# Design review: a minibinder against a DUF1990 protein

The target was a DUF1990 domain-containing protein from Corynebacterium argentoratense, possibly a single domain of it.

Target sequence: MAPLPPSLSYPESLRGSALSLLKKALGIEAKSVSSSTSRTQLPSGFLTLKHSKMLGYGPQRWEEAVRNIFSWRMHNSLPLLRADATELSEDSSGRIVDLHIGPVHAECIILDVERIEHRWACFSYGTTNKHPEQGEECFAVSMDKRGAVRGYVYAVSKPKRLIGYLGVPAQHLAAKLYLQGM

The starting 67-residue minibinder: SEEERRTKEFVRLEGKTMELIDSGVLDNEELSDLVSALAMVTVAMIFGLPIDPKAYSYIEDRVSEID

Modelled complex:
């Protein structure tokens, strides 16, 4: 009998929530899944993380940032963080990613991957039961009509254990470091 | 309790560390070292692992320079 595939560890109503949160903030129409687009109320203990940074100008800067996020170079640039994953493409949804935060394993599943050349690129992942958090994280890069390139790190999550709330300042720091690695 | 006291002190230390990082006075090497130390201690606190006293002391020493 084959083992069951890994599954997302957080409420179904939150599936797609990190990317949806970002798209709502940017005024972009989000792709809908029936349970995710009309539900904005968070279950108890869930927090949002919203960080952005101006990265520079022009299509080459956008391409550089996209390479950094899709190759996992951004993730692997953070202290203690190692992503054991292959380069992302638009057909990577459902792929398991094994993250390491020092000695701690944190398993995720790729959710959305989107790319519109010189306009938009993003991906998101959600946690499995082999992750110390419950929730989703989204990484994105935009370029507007003036050529301004901006990076984004948005998340909807909560730690599984109360002591995990000690990690909230580090999550904000990690988001800033992610943006620096774009 | 002793655990509660240590946790409260670490929360204060985290806040001061974020202030130091946000001030922009650290060069890239200093930033990398401080971030690594903070991440190591935070993980140890959350997962009940031994806290590296050198990492903890490094954080304390760096944030004391801004008080």
């Amino acid at each position: 009998m084959a083992p069951l595939p890994p599954s997302l560890s957080y409420p179904e109503s939150l599936r797609g929530s990190a990317l949806s949160l970002l798209k709502k903030a940017l005024g972009i129409e989000a792709k809908s899944v029936s349970s995710s687009t009309s539900r904005t109320q968070l279950p108890s203990g869930f927090l949002t993380l919203k960080h952005s940074k101006m990265l520079g100008y022009g299509p080459q800067r956008w391409e550089e940032a996209v390479r950094n996020i899709f190759s996992w170079r951004m993730h692997n640039s953070l202290p203690l963080l190692r992503a054991d994953a292959t380069e992302l493409s638009e057909d990577s949804s459902g792929r398991i990613v094994d993250l390491h935060i020092g000695p701690v394993h944190a398993e995720c599943i790729i959710l959305d991957v989107e790319r519109i050349e010189h306009r938009w690129a993003c991906f998101s992942y959600g946690t499995t039961n082999k992750h110390p958090e419950q929730g989703e994280e989204c990484f994105a890069v935009s370029m507007d009509k003036r050529g301004a390139v901006r990076g984004y790190v948005y998340a909807v999550s909560k730690p599984k254990r109360l002591i995990g709330y000690l990690g909230v300042p580090a999550q904000h720091l990690a988001a800033k470091l992610y943006l620096q690695g774009m | 309790s002793e655990e509660e006291r240590r946790t409260k002190e670490f929360v204060r230390l985290e806040g001061k560390t974020m202030e130091l990082i946000d001030s922009g006075v650290l060069d890239n090497e200093e930033l990398s070292d401080l971030v690594s130390a903070l991440a190591m201690v935070t993980v140890a606190m959350i997962f009940g692992l031994p806290i590296d006293p050198k990492a903890y002391s490094y954080i304390e020493d760096r944030v004391s320079e801004i008080d």

The site on the target was largely hydrophobic. It combined helical residues between Ile163 and Gln180 with Ser77, strand residues Ile101 and Val104, and loop residues including Pro79, Leu80 and Pro132.

All structures and binding outcomes here were predictions, with no measurements behind them. Each design made one or two swaps in the template, meaning the best binder so far. The first template, the starting sequence, could not be placed reliably on the target.

## 1. Ser32Arg

With Ser32Arg, predicted binding improved greatly. The binder took up a defined position, with Arg32 on its second helix hydrogen-bonding to the backbone of target Ser77. Arginine's long side chain probably carried a donor to a backbone oxygen beyond serine's reach. This design became the template.

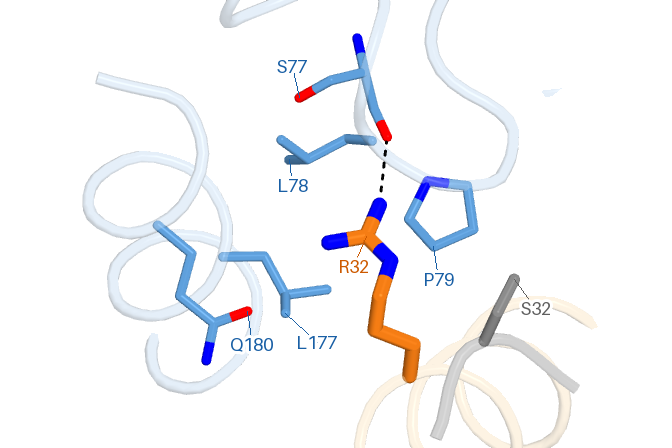
Ser32Arg, with the old side chain in gray, the new one in orange, and target residues including Ser77, Pro79 and Gln180 in blue. Throughout, dashed lines are the polar contacts of just the one model drawn; some don't hold up in repeat predictions, and the text doesn't count them.

## 2. Ala39Ile

Against the template, Ala39Ile was predicted to be about equivalent. On the second helix, Ala39 had only grazed target Leu80, whereas isoleucine packed against it. The added hydrophobic contact brought no evident gain, and alanine stayed.

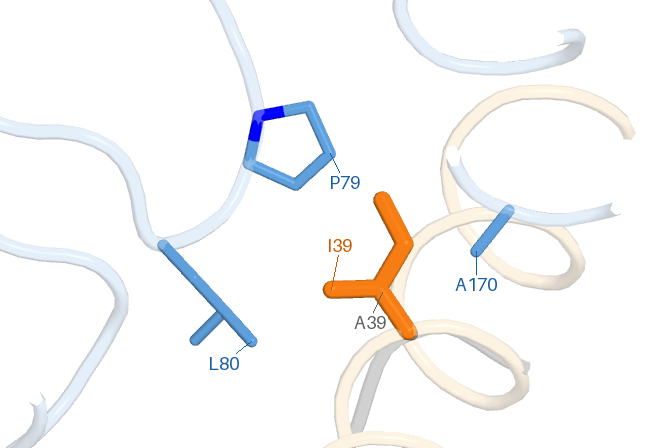
Ala39Ile beside target Pro79, Leu80 and Ala170.

## 3. Phe10Trp and Arg32Leu

Phe10Trp and Arg32Leu, when placed in the template, shifted predicted binding very unfavorably. Phe10, on the first helix, had rested against target Leu166, and Arg32 had bonded to target Ser77; now no reliable pose remained. Leucine's side chain cannot form that hydrogen bond, a plausible cause, although the bulkier tryptophan may also have contributed.

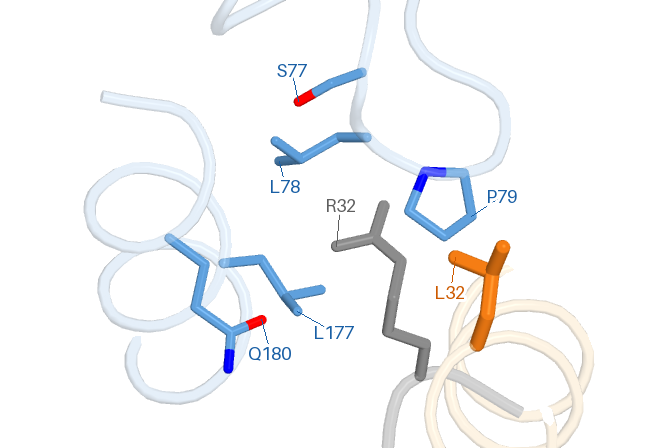
Arg32Leu beside target Ser77, Pro79 and Gln180.

## 4. Met45Tyr

With Met45Tyr, modelled binding suffered. Met45, on the second helix, had packed against target Leu166. Tyrosine kept that contact and added target Ile163, but binder Thr7 lost its packing against Leu166. The rigid ring may have disturbed a fit that flexible methionine allowed.

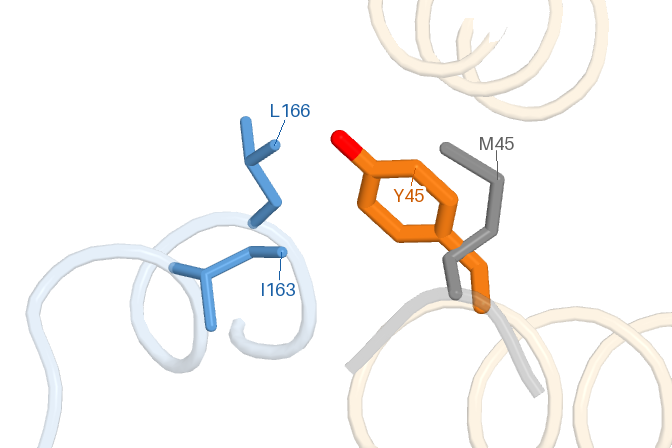
Met45Tyr beside target Ile163 and Leu166.

## 5. Thr7Val and Glu14Gln

Compared with the template, Thr7Val with Glu14Gln was predicted to bind more strongly. Both sat on the first helix. Thr7 had packed against target Leu166, while valine only brushed it and Ile163. Gln14 kept glutamate's contact with target Pro169 and added a hydrogen bond to the backbone of target Leu166.

An amide can donate to a backbone oxygen where a carboxylate cannot, which may explain the gain, though neither swap was tested alone. Both were carried forward.

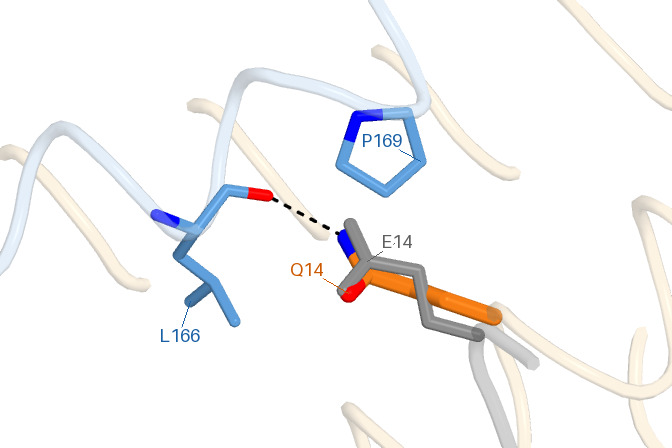
Glu14Gln beside target Leu166 and Pro169.

## 6. Gln14Tyr and Leu49Phe

Placing Gln14Tyr and Leu49Phe in the template shifted computed binding sharply for the worse. The binder no longer docked convincingly. Tyrosine removed the amide that had bonded to target Leu166, while phenylalanine enlarged a loop residue that had lightly touched target Pro103. This design alone could not separate their effects.

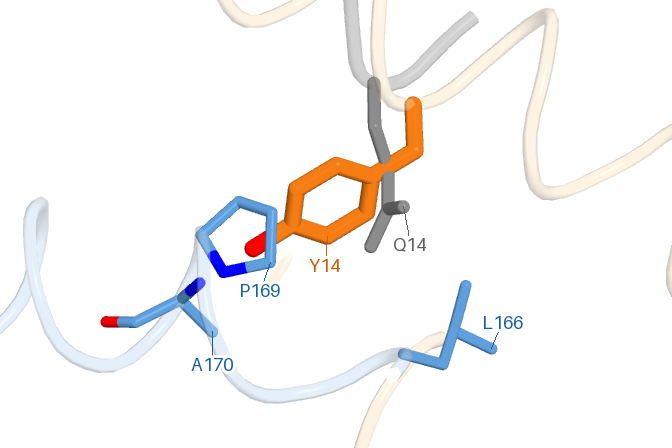
Gln14Tyr beside target Leu166, Pro169 and Ala170.

## 7. Gln14Tyr

With Gln14Tyr alone, predicted binding suffered severely. The pose was lost again, without any change at binder position 49. Glutamine had bonded to target Leu166 and lain against Pro169. Since glutamate had supported a pose without that bond, the ring's bulk near the target backbone was probably part of the problem.

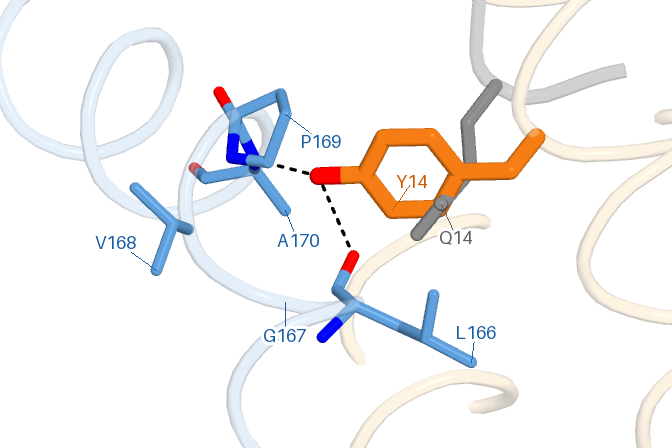
Gln14Tyr beside the target stretch from Leu166 to Ala170.

## 8. Asp22Met and Phe47Leu

Against the template, Asp22Met with Phe47Leu was predicted to be far weaker. No dependable complex emerged. Asp22, on the first helix, had formed a salt bridge with target Lys176, and Phe47, on the second, had packed against target Val104 and Pro132. Losing the charge, the broad aromatic surface or both could have been responsible.

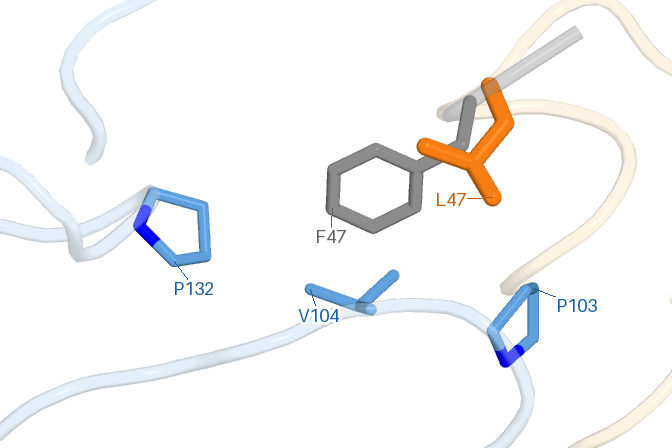
Phe47Leu beside target Pro103, Val104 and Pro132.

## 9. Ala39Pro and Met40Tyr

Ala39Pro and Met40Tyr, once in the template, moved modelled binding steeply downward. Both original residues had only skimmed target Leu80, yet the binder lost its defined position. Proline may have distorted the second helix by interrupting its backbone hydrogen bonds, though crowding by tyrosine was also possible.

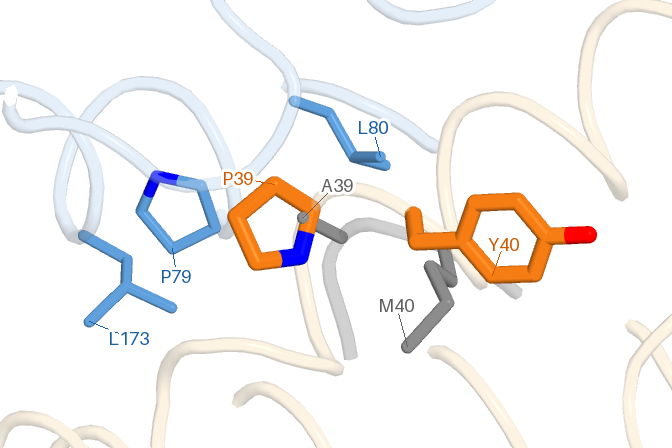
Ala39Pro and Met40Tyr beside target Pro79, Leu80 and Leu173.

## 10. Leu38Ser

In the case of Leu38Ser, predicted binding suffered. Leucine and serine both made marginal contact with target Leu173, so the contacts did not explain the result. A small polar residue may have supported the binder's second helix less well.

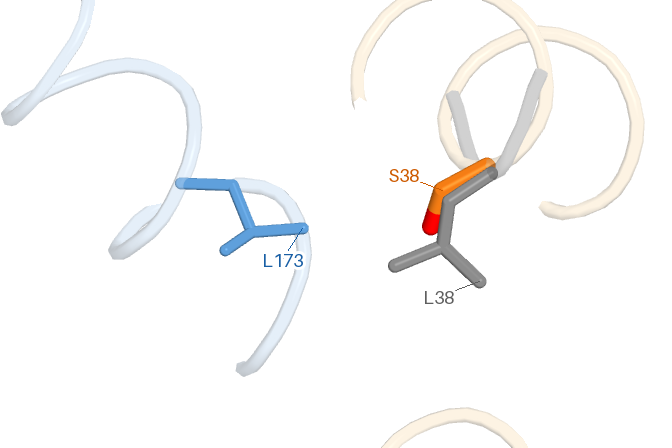
Leu38Ser beside target Leu173.

## 11. Ser36Gly and Val43Ile

Relative to the template, Ser36Gly with Val43Ile was computed to be stronger. On the second helix, Ser36 had packed against target Pro79, whereas glycine only grazed Pro79 and Leu80. Val43 had scarcely reached target Ile101 and Val104, whereas isoleucine packed against Ile101.

The extra carbon plausibly filled a hydrophobic gap, and glycine may have eased the fit beside the target loop. Their contributions were not separated, and both entered the template.

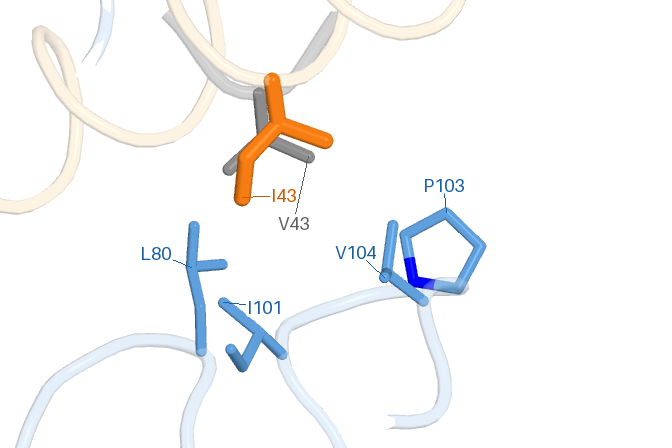
Val43Ile beside target Leu80, Ile101, Pro103 and Val104.

## 12. Ile21Val

Ile21Val, when placed in the template, shifted predicted binding favorably. On the first helix, valine kept isoleucine's packing against target Leu173 and also met target Lys176, while binder Asp22 lost its salt bridge to that lysine. The smaller side chain may have allowed a closer fit that outweighed the lost charge pair. The swap was kept.

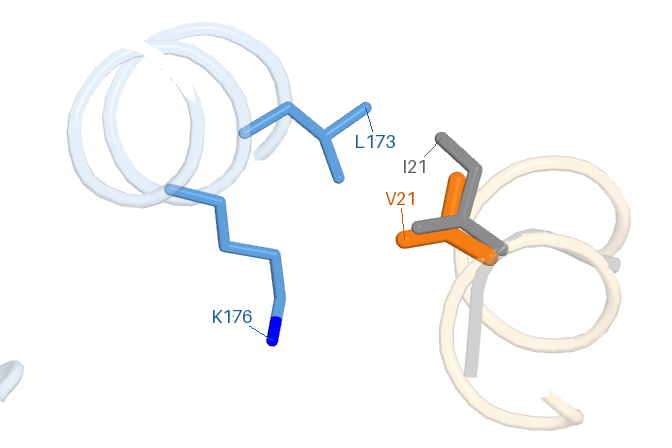
Ile21Val beside target Leu173 and Lys176.

## 13. Phe10Leu and Met18Leu

With Phe10Leu and Met18Leu, expected binding suffered. Phe10 had no stable target contact in this template, and leucine gained packing against target Leu166. Further along the first helix, Leu18 met target Pro169 and Leu173 just as methionine had. These contacts left the decline unexplained.

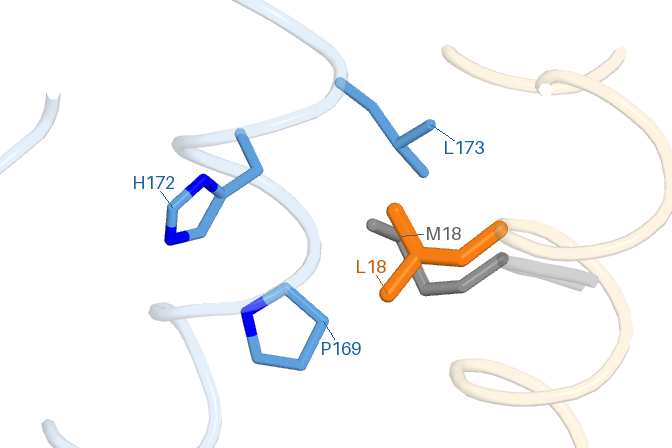
Met18Leu beside target Pro169, His172 and Leu173.

## 14. Phe10Leu and Val11Leu

Against the template, Phe10Leu with Val11Leu was predicted to be weaker. Leu10 brushed target Leu166, and Leu11 packed against it where valine had hardly reached. Added contact again failed to help. Both this design and the previous one removed Phe10, suggesting that its ring supported the binder's own structure, but that swap was never isolated.

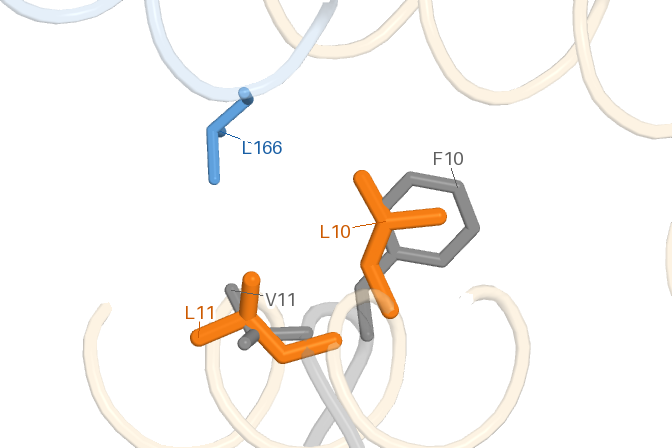
Phe10Leu and Val11Leu beside target Leu166.

## 15. Val7Ser and Leu38Pro

Putting Val7Ser and Leu38Pro in the template shifted predicted binding very unfavorably. No credible pose survived, although Val7 had only lightly touched target Leu166, and Leu38 target Ala170 and Leu173. Proline probably disrupted the second helix, though serine's share was unknown.

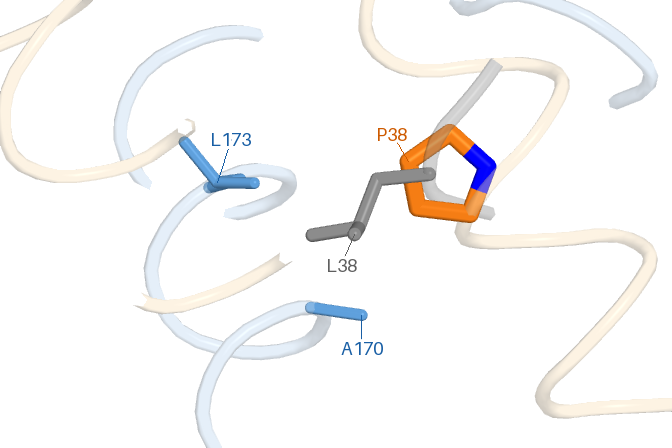
Leu38Pro beside target Ala170 and Leu173.

## The final design and what the target favored

Design 12 was the best overall, with far better predicted binding than the start. It carried Thr7Val, Glu14Gln, Ile21Val, Ser32Arg, Ser36Gly and Val43Ile.

Final sequence: SEEERRVKEFVRLQGKTMELVDSGVLDNEELRDLVGALAMVTIAMIFGLPIDPKAYSYIEDRVSEID

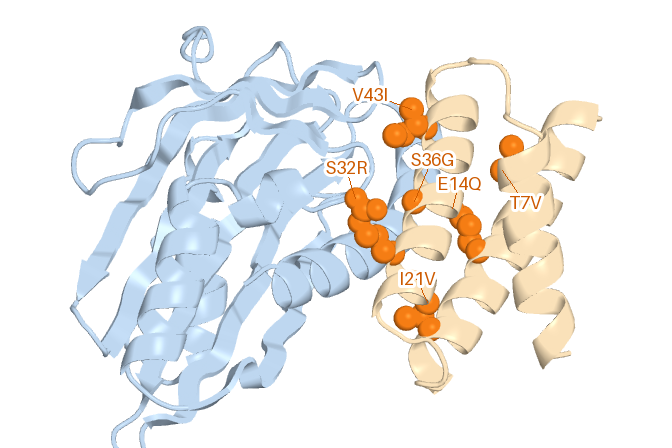
The final complex, with the target in pale blue, the binder in pale orange and side chains that differ from the start as orange spheres.

The predictions favored side chains able to donate hydrogen bonds to the target backbone: Arg32 to target Ser77 and Gln14 to target Leu166. Binder Asn28 also bonded to target Gln180, and Ile46 made a backbone hydrogen bond with target Arg161.

Around these, they favored hydrophobic side chains of fitting size. Binder Met18, Val21, Leu31 and Val35 covered the target's helical face from Pro169 to Leu177, while Met45 and Ile46 packed around target Leu166. Met40 met target Leu80, Ile43 met target Ile101, and aromatic Phe47 lay against target Val104 and Pro132.

They disfavored tyrosine at binder positions 14 and 45 and serine at 38. On the less certain evidence of paired swaps, they also argued against proline in the second helix and against replacing Phe10, Arg32 or Phe47. Extra contact alone, particularly with target Leu166, did not ensure better predicted binding.